# Fitting a nanobody to a molybdopterin synthase sulfur carrier subunit

How do you grip a surface where oily rings and aliphatic side chains lie beside arginines and polar backbone? Covering the oily parts releases water, but any polar group buried along the way needs a new partner. This is the problem posed by our site on the molybdopterin synthase sulfur carrier subunit from Bacteroidota.

The target sequence: MIIKVLLFGVLAEKAGKEELKIENISSLDELNKHINDKYPSFKNIQFRFSVNRILISGNKKLKEGDEVAMLPPFAGG

The starting nanobody (VHH): EVQLVESGGGLVQAGGSLRLFCAASGFTVSSYDMAWLRQAPGKRREWVALILKNGLRFYADSVKDRFTISRDNAKNTVSLQMNSLKPEDTAIYFCARISNDYADLWGQGTQVTVSS

Backbone model:
């Protein structure tokens, strides 16, 4: 299963690209662990996940074809 | 001068619809990521919807499939179409400009009240 991960803001700048393709990930928790392990340039950068353009505040199972985005924090209380 | 002014709020019954508008002065809305946020009495301000410079749109889970953010570059406005309104949507709604991944400009807000 391949997950497309869109990068925005400082994350895209640090990665030098706007998109990652990641295999063998079936949940946001697994994705977060993979990001922490494989992308040290993202260390200490706050971000939120979205799935299919909806912000997710906890874990979510991922399906083939899901679009994940990593968004820097925006204003909000 | 640089400012944002929200309008279109009001009283509506549950299940109803409203459209909010955000008029920008002193800058071009298409040059920034723009957002709608809301604050209910006694609660923290929460973001509701985001439209990026490139046109991508993102929504909070609580409003998915009910709210739509749009941008009108000719009128220099951002709007929020709110359908299937619930009493939980009662709040002051704010338009915000995003610069460097944070809001740096806010409007005064417009009140939306949804009665059951």
């Amino acid at each position: 299963m391949i997950i497309k991960v869109l990068l925005f803001g400082v994350l895209a700048e640090k990665a030098g690209k706007e998109e990652l393709k990641i295999e063998n990930i079936s949940s946001l928790d697994e994705l977060n662990k993979h990001i922490n392990d494989k992308y040290p340039s993202f260390k200490n950068i706050q971000f939120r996940f979205s799935v299919n353009r909806i912000l997710i505040s906890g874990n979510k199972k991922l399906k083939e074809g899901d679009e994940v985005a990593m968004l820097p924090p925006f204003a909000g209380g | 001068e640089v400012q944002l002014v929200e309008s279109g709020g009001g009283l509506v019954q549950a299940g109803g619809s409203l459209r909010l508008f955000c008029a920008a002065s002193g800058f071009t809305v298409s040059s920034y990521d723009m957002a709608w946020l809301r604050q209910a009495p006694g609660k923290r301000r929460e973001w509701v919807a985001l439209i990026l410079k490139n046109g991508l749109r993102f929504y909070a889970d609580s409003v998915k499939d009910r709210f739509t953010i749009s941008r009108d570059n000719a009128k220099n406005t951002v709007s929020l179409q709110m359908n299937s309104l619930k009493p939980e949507d009662t709040a002051i709604y704010f338009c915000a400009r995003i610069s460097n991944d944070y809001a740096d400009l806010w409007g005064q807000g417009t009140q939306v009240t949804v009665s059951s």

Nothing here is measured: all structures and binding outcomes are computed. Residues are numbered sequentially along each chain, not by an antibody scheme. Each round makes substitutions in the parent, the best design so far, and is compared with it.

## Round 1: p.Arg57Ile

The binder's Arg57, in CDR2, only grazes target Arg53. Would p.Arg57Ile be predicted to bind less well than the parent?

No, about as well, and the parent stays. Isoleucine also just brushes Arg53, so neither side chain seems to contribute much directly.

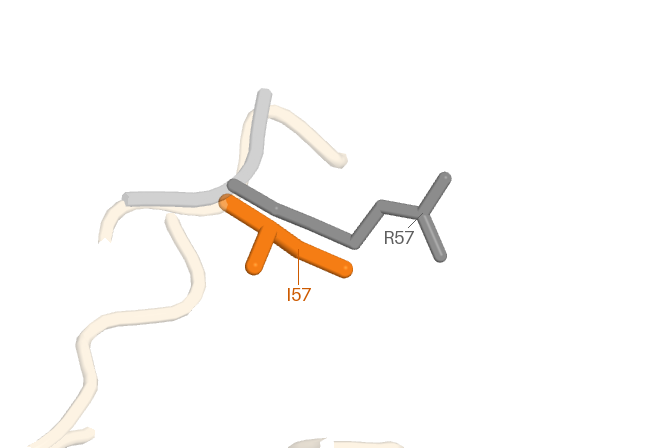
The p.Arg57Ile site, with the old side chain gray and the new one orange; target residues, blue in these close-ups, are too distant to appear. In every panel, a dashed line is a polar contact in that particular model; the text counts only contacts that most of the models share.

## Round 2: p.Asn54Ser

The binder's Asn54, also in CDR2, has no lasting target contact. Going by predicted binding, is p.Asn54Ser something you would regret ordering?

Probably: modelled binding gets worse, so the parent stays. The variant has no reliable docked position. Contacts do not explain this, though asparagine may help shape the loop.

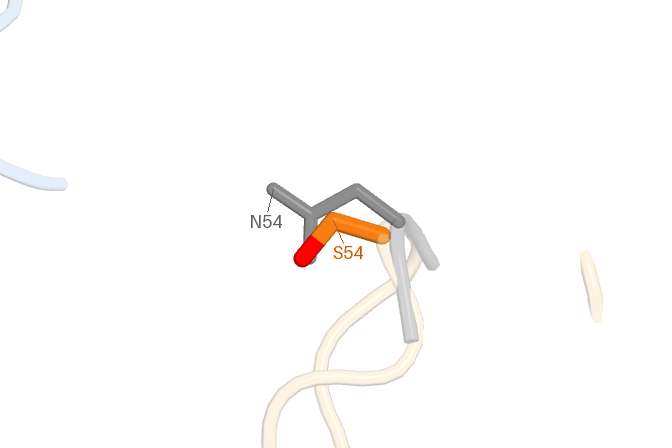
The p.Asn54Ser site, with no target residue near enough to draw.

## Round 3: p.Leu56Met

In CDR2, the binder's Leu56 rests against target Phe8 and Arg53. If you tried p.Leu56Met, what outcome would you anticipate?

An improvement in predicted binding, which makes this the new parent. Methionine touches the same two residues. Its flexible, unbranched chain may fit better between the ring and the arginine.

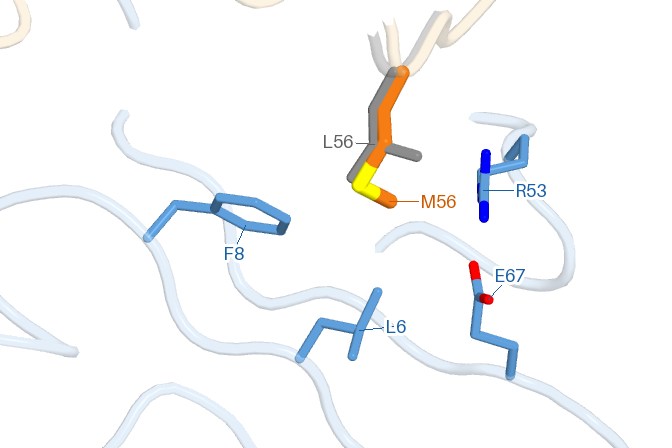
The p.Leu56Met site beside target Leu6, Phe8, Arg53 and Glu67.

## Round 4: p.Phe58Leu/p.Asp101Leu

The binder's Phe58, in CDR2, lies against target Phe8, Ser50, Arg53, Ala69 and Leu71. In CDR3, its Asp101 touches target Gly9 and Pro72 and hydrogen-bonds to the Val10 backbone. Can these two substitutions be regarded as beneficial?

No, they are predicted to be very detrimental, and both are dropped. No convincing complex emerges. Leucine offers less surface than phenylalanine and lacks aspartate's hydrogen-bonding oxygens, so either change could be responsible.

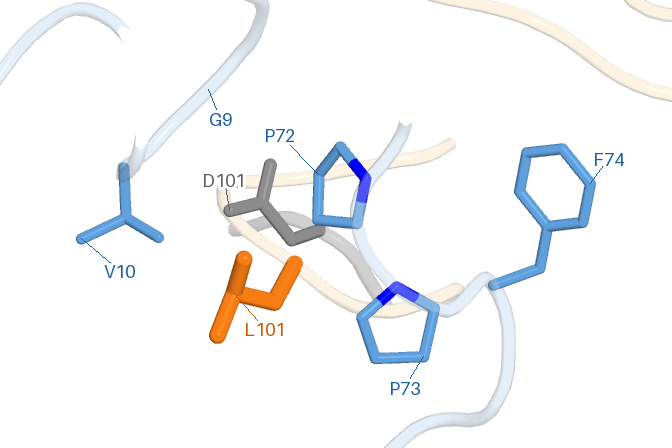
The p.Asp101Leu site beside target Gly9, Val10 and Pro72.

## Round 5: p.Asp101Gln/p.Ala103Val

The binder's Asp101 bonds to the target's Val10 backbone, while Ala103, also in CDR3, skims target Phe74, Ala75 and Gly76. Which way does predicted binding move when both are replaced?

Sharply downward, and the parent stays. The binding position becomes uncertain. Longer, uncharged glutamine may suit the backbone site poorly, but its effect cannot be separated from valine's.

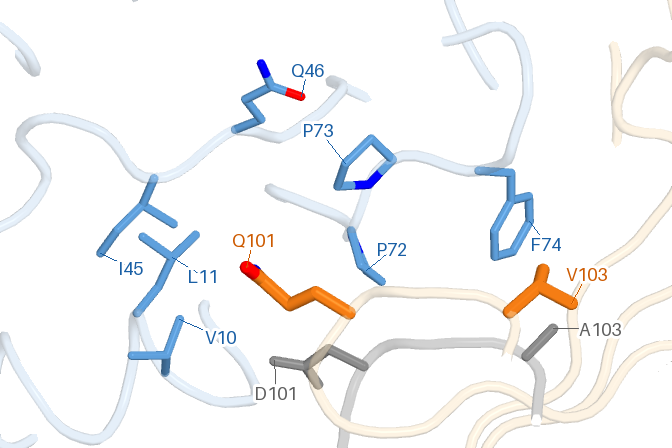
The p.Asp101Gln and p.Ala103Val sites near target Val10, Pro72, Pro73 and Phe74.

## Round 6: p.Met56Gln/p.Tyr102Trp

The binder's Met56 leans on target Phe8 and Arg53, and its CDR3 Tyr102 lightly touches target Phe74 and Ala75. What does this pair of substitutions do to modelled affinity?

It lowers it greatly, so neither is kept. With no dependable complex to inspect, we can only suspect that a polar amide suits Phe8 poorly or that tryptophan crowds the loop.

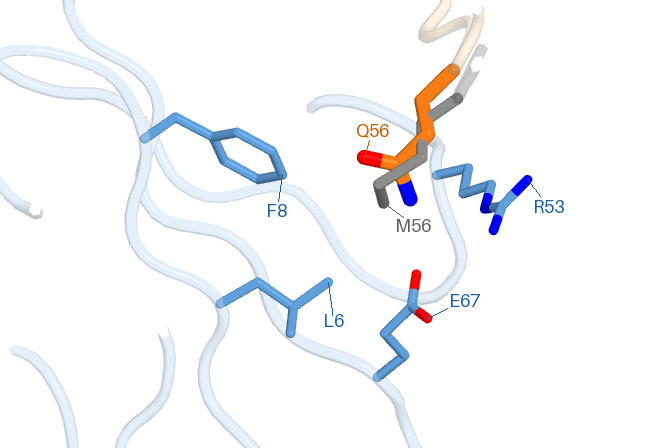
The p.Met56Gln site beside target Phe8 and Arg53.

## Round 7: p.Arg57Ile/p.Ala103Val

The binder's Arg57 grazes target Arg53, and its Ala103 skims target Phe74 through Gly76. Would changing both weaken predicted binding?

No, the variant is predicted to bind far better and becomes the parent. Ile57 still only brushes Arg53, and Val103 has no persistent target contact, so contacts do not explain the gain. Ile57 alone was neutral in an earlier parent, which hints at valine or the combination, perhaps acting through loop shape.

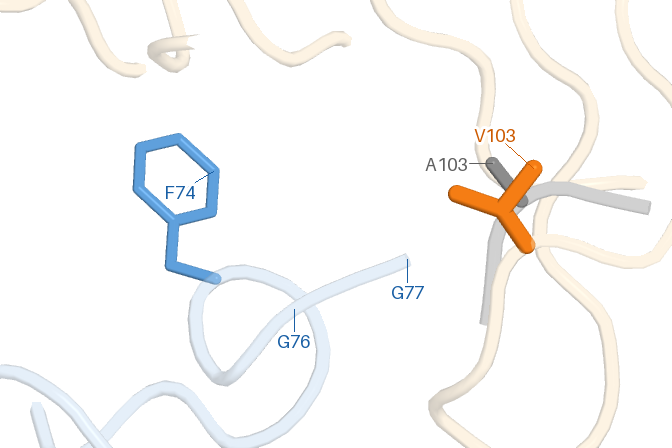
The p.Ala103Val site near target Phe74, Gly76 and Gly77.

## Round 8: p.Leu52Tyr/p.Ile98Leu

The binder's Leu52, in CDR2, meets target Phe8, and its Ile98, in CDR3, meets target Pro73. Would you regret ordering this double substitution?

Probably: predicted binding is much worse, and the parent stays. The nanobody finds no reliable placement. Tyrosine's bulk or leucine's different branching could spoil a close fit.

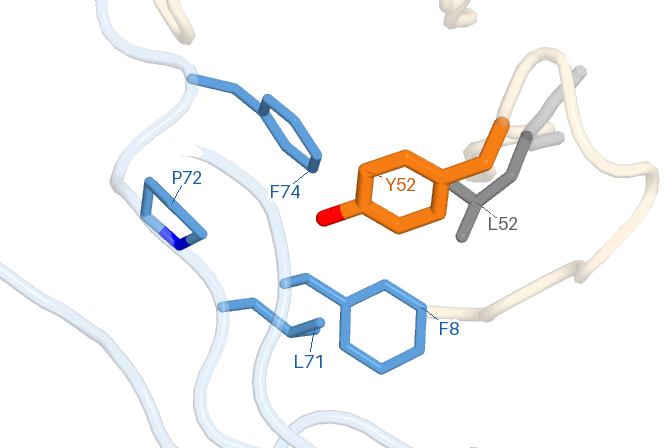
The p.Leu52Tyr site beside target Phe8, Leu71, Pro72 and Phe74.

## Round 9: p.Tyr59Ile/p.Asp101Glu

The binder's Tyr59, in CDR2, forms backbone-to-backbone hydrogen bonds with target Arg53 and Leu55, while its Asp101 bonds to the target's Val10 backbone. What would you anticipate from replacing both?

A steep predicted decline, so the parent stays. Yet Ile59 and Glu101 preserve those bonds, and Glu101 also presses against Val10. Binder Trp47 even gains contact with target Arg48 and a bond to the Pro73 backbone, and binder Phe58 reaches target Leu55. The contacts do not account for the loss, a reminder that more of them need not mean a better design.

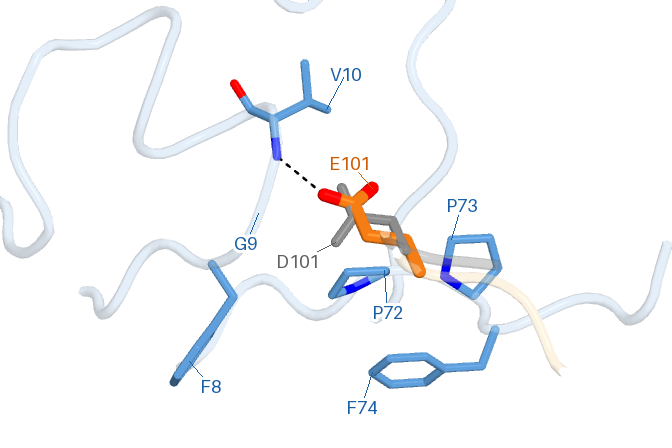
The p.Asp101Glu site beside target Gly9, Val10 and Pro72.

## Round 10: p.Phe58Trp

The binder's Phe58 sits among target Phe8, Ser50, Arg53, Ala69 and Leu71. Can p.Phe58Trp be considered beneficial?

No, it is strongly detrimental to predicted binding and is discarded. No trustworthy complex forms. The larger double ring probably overfills a space that accommodates phenylalanine.

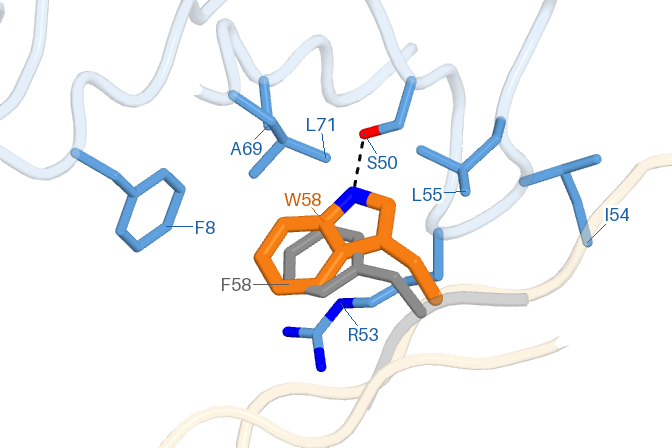
The p.Phe58Trp site among target Phe8, Ser50, Arg53, Ala69 and Leu71.

## Round 11: p.Asp101Asn/p.Val103Ala

The binder's Asp101 touches target Gly9 and Pro72 and bonds to Val10, whereas its Val103 has no regular partner. In which direction does this pair move modelled binding?

Far downward, and the parent stays. Asn101 keeps only the Pro72 contact, and Ala103 makes no lasting one. An amide may accept the backbone hydrogen bond less well than a carboxylate, but undoing Val103 could also contribute.

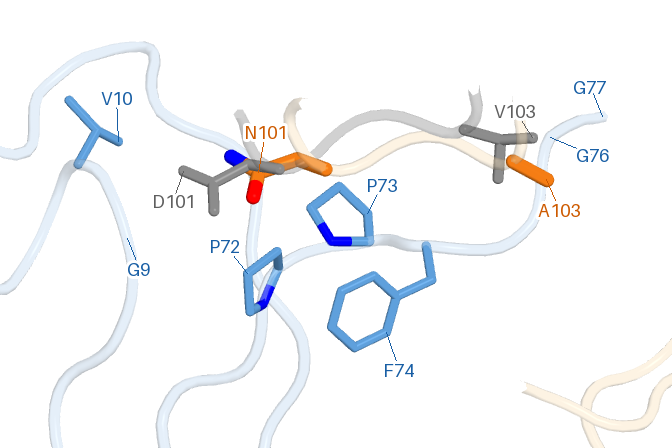
The p.Asp101Asn and p.Val103Ala sites near target Gly9, Val10, Pro72 and Phe74.

## Round 12: p.Asp33Tyr

The binder's Asp33, in CDR1, has no consistent target contact. What does p.Asp33Tyr do to predicted affinity?

It lowers it greatly, so tyrosine is not kept. The ring only brushes target Phe8 and Pro72. It may bring its hydroxyl into oily surroundings without fitting closely enough to compensate.

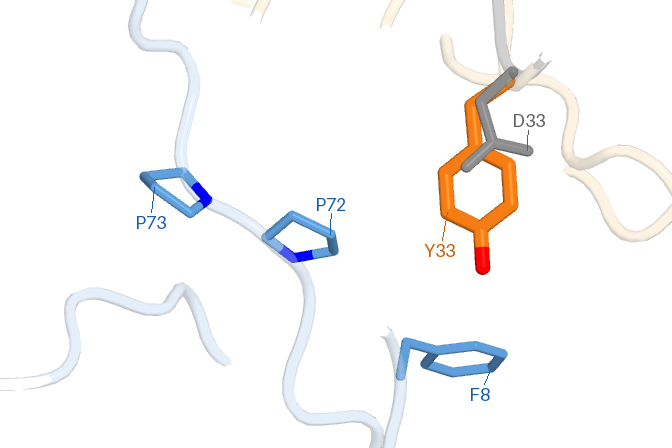
The p.Asp33Tyr site near target Phe8, Pro72 and Pro73.

## Round 13: p.Asp33Trp/p.Tyr102Arg

Neither Asp33 nor Tyr102 of the binder holds a steady target contact in this parent. Would replacing both be expected to weaken binding?

No, predicted binding is better, and this becomes the parent. Trp33 settles against target Phe8, Pro72 and Phe74, while Arg102 finds no regular partner. The broad indole plausibly covers a nonpolar patch that tyrosine only skimmed, although neither substitution is tested alone.

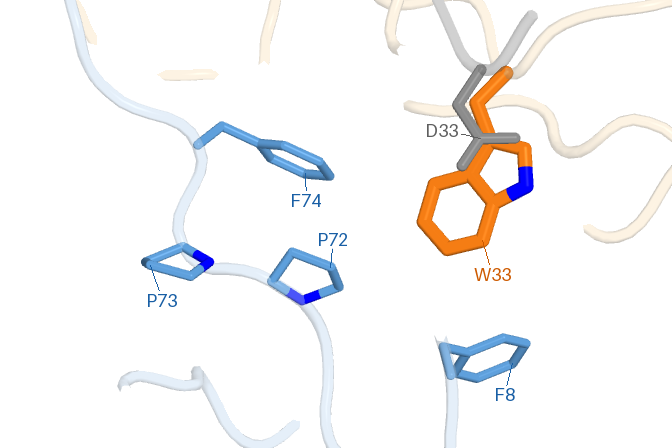
The p.Asp33Trp site beside target Phe8, Pro72, Pro73 and Phe74.

## Round 14: p.Phe58Tyr/p.Asp101Gly

The binder's Phe58 occupies the patch around target Phe8 and Leu71, and its Asp101 bonds to the target's Val10 backbone. Is this pair an order you would regret?

Probably: modelled binding is far worse, and the parent stays. The complex cannot be placed with confidence. Tyrosine adds a hydroxyl in close quarters, and glycine removes a bonding side chain; either might be costly.

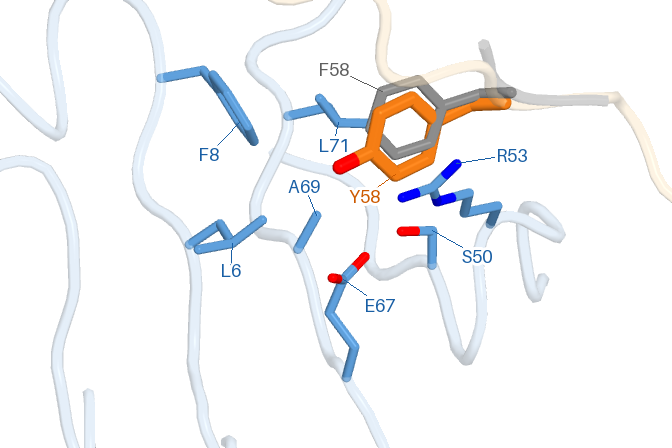
The p.Phe58Tyr site among target Phe8, Ser50, Arg53, Ala69 and Leu71.

## Round 15: p.Met56Arg

The binder's Met56 lies against target Phe8 and Arg53. What would you anticipate from p.Met56Arg?

A large decline in predicted binding, so methionine stays. Arginine reaches both residues but brings its positive charge close to that of Arg53. Repulsion is the likely cost.

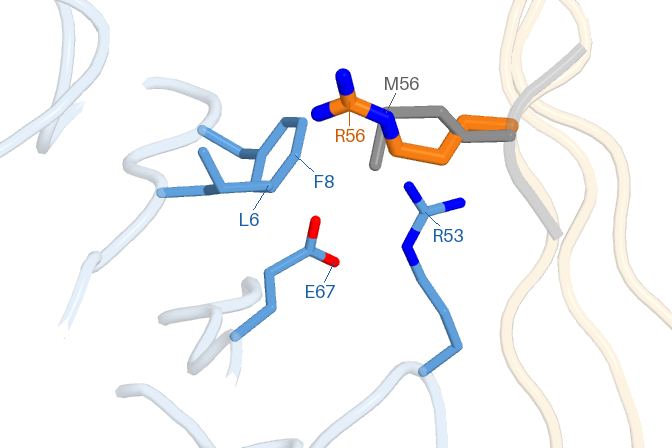
The p.Met56Arg site beside target Phe8, Arg53 and Glu67.

## Round 16: p.Asp101Thr

The binder's Asp101 contacts target Gly9 and Pro72 and bonds to the Val10 backbone. Can p.Asp101Thr be regarded as helpful?

No, it is predicted to be highly detrimental and is dropped. Threonine keeps only Pro72, and binder Phe58 loses target Phe8. This lone substitution suggests that aspartate's hydrogen bond helps seat the wider interface.

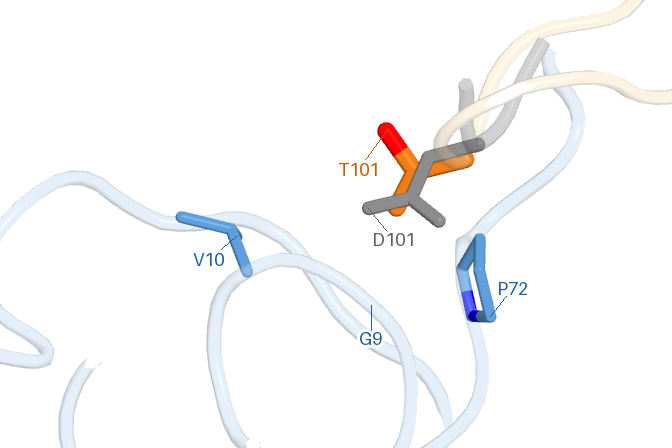
The p.Asp101Thr site beside target Gly9, Val10 and Pro72.

## Round 17: p.Phe58Met/p.Ile98Val

The binder's Phe58 spans target Phe8, Ser50, Arg53, Ala69 and Leu71, and its Ile98 now rests on target Phe74. Which way does predicted binding go with these substitutions?

Steeply downward, and the parent stays. Val98 still meets Phe74, but Met58 retains only Arg53 and Leu71, and binder Met56 loses target Phe8. Losing the flat ring is a plausible cause, though valine may share the blame.

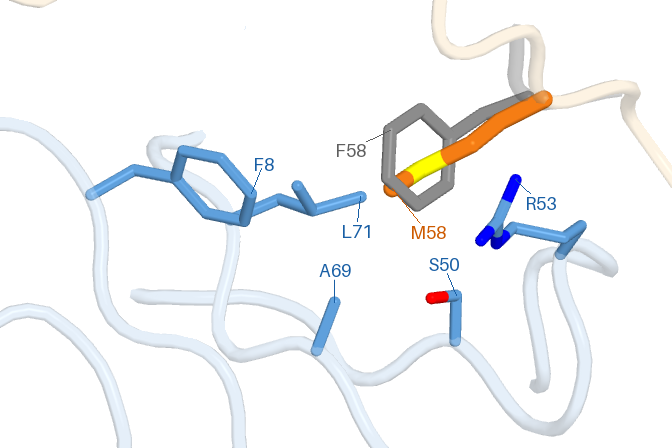
The p.Phe58Met site among target Phe8, Ser50, Arg53, Ala69 and Leu71.

## The resulting design

The best design comes from round 13 and carries p.Asp33Trp/p.Leu56Met/p.Arg57Ile/p.Tyr102Arg/p.Ala103Val. It is predicted to bind far better than the starting nanobody, with a confidently modelled interface.

Its sequence: EVQLVESGGGLVQAGGSLRLFCAASGFTVSSYWMAWLRQAPGKRREWVALILKNGMIFYADSVKDRFTISRDNAKNTVSLQMNSLKPEDTAIYFCARISNDRVDLWGQGTQVTVSS

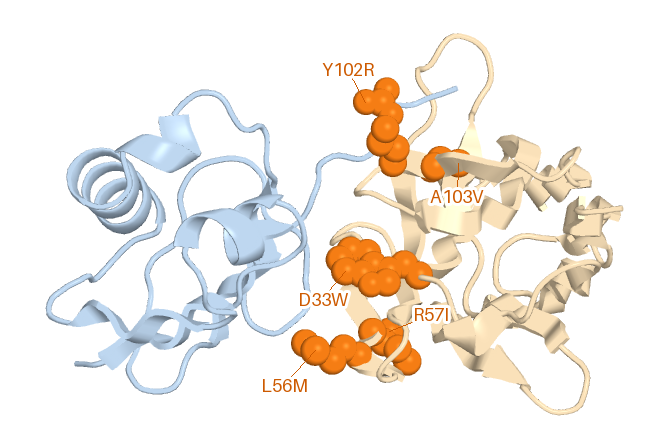
The whole final complex, with the target pale blue, the binder pale orange and side chains that differ from the start as orange spheres.

## What this target wants from a binder

The predictions favor close nonpolar cover of target Phe8, Leu71, Pro72 and Phe74, supplied by binder Trp33, Trp47, Leu50, Leu52, Met56, Phe58 and Ile98. Position 58 appears to need phenylalanine's size and flatness: every variant replacing it fares much worse, though only tryptophan is tried alone. Position 56 favors a flexible, uncharged chain.

The favored polar anchors are binder Asp101, bonded to the target's Val10 backbone, and the backbone of binder Tyr59, paired with target Arg53 and Leu55. No variant replacing Asp101 holds up, even with glutamate. Framework residues Asp61 and Lys64 of the binder flank target Ile54.

The predictions argue against a positive charge at binder position 56, extra bulk at 58, tyrosine at 33 and serine at 54. They favor keeping binder Ile57 with Val103, and Arg102 with Trp33, since those gains come in pairs and a residue may matter even when it scarcely meets the target.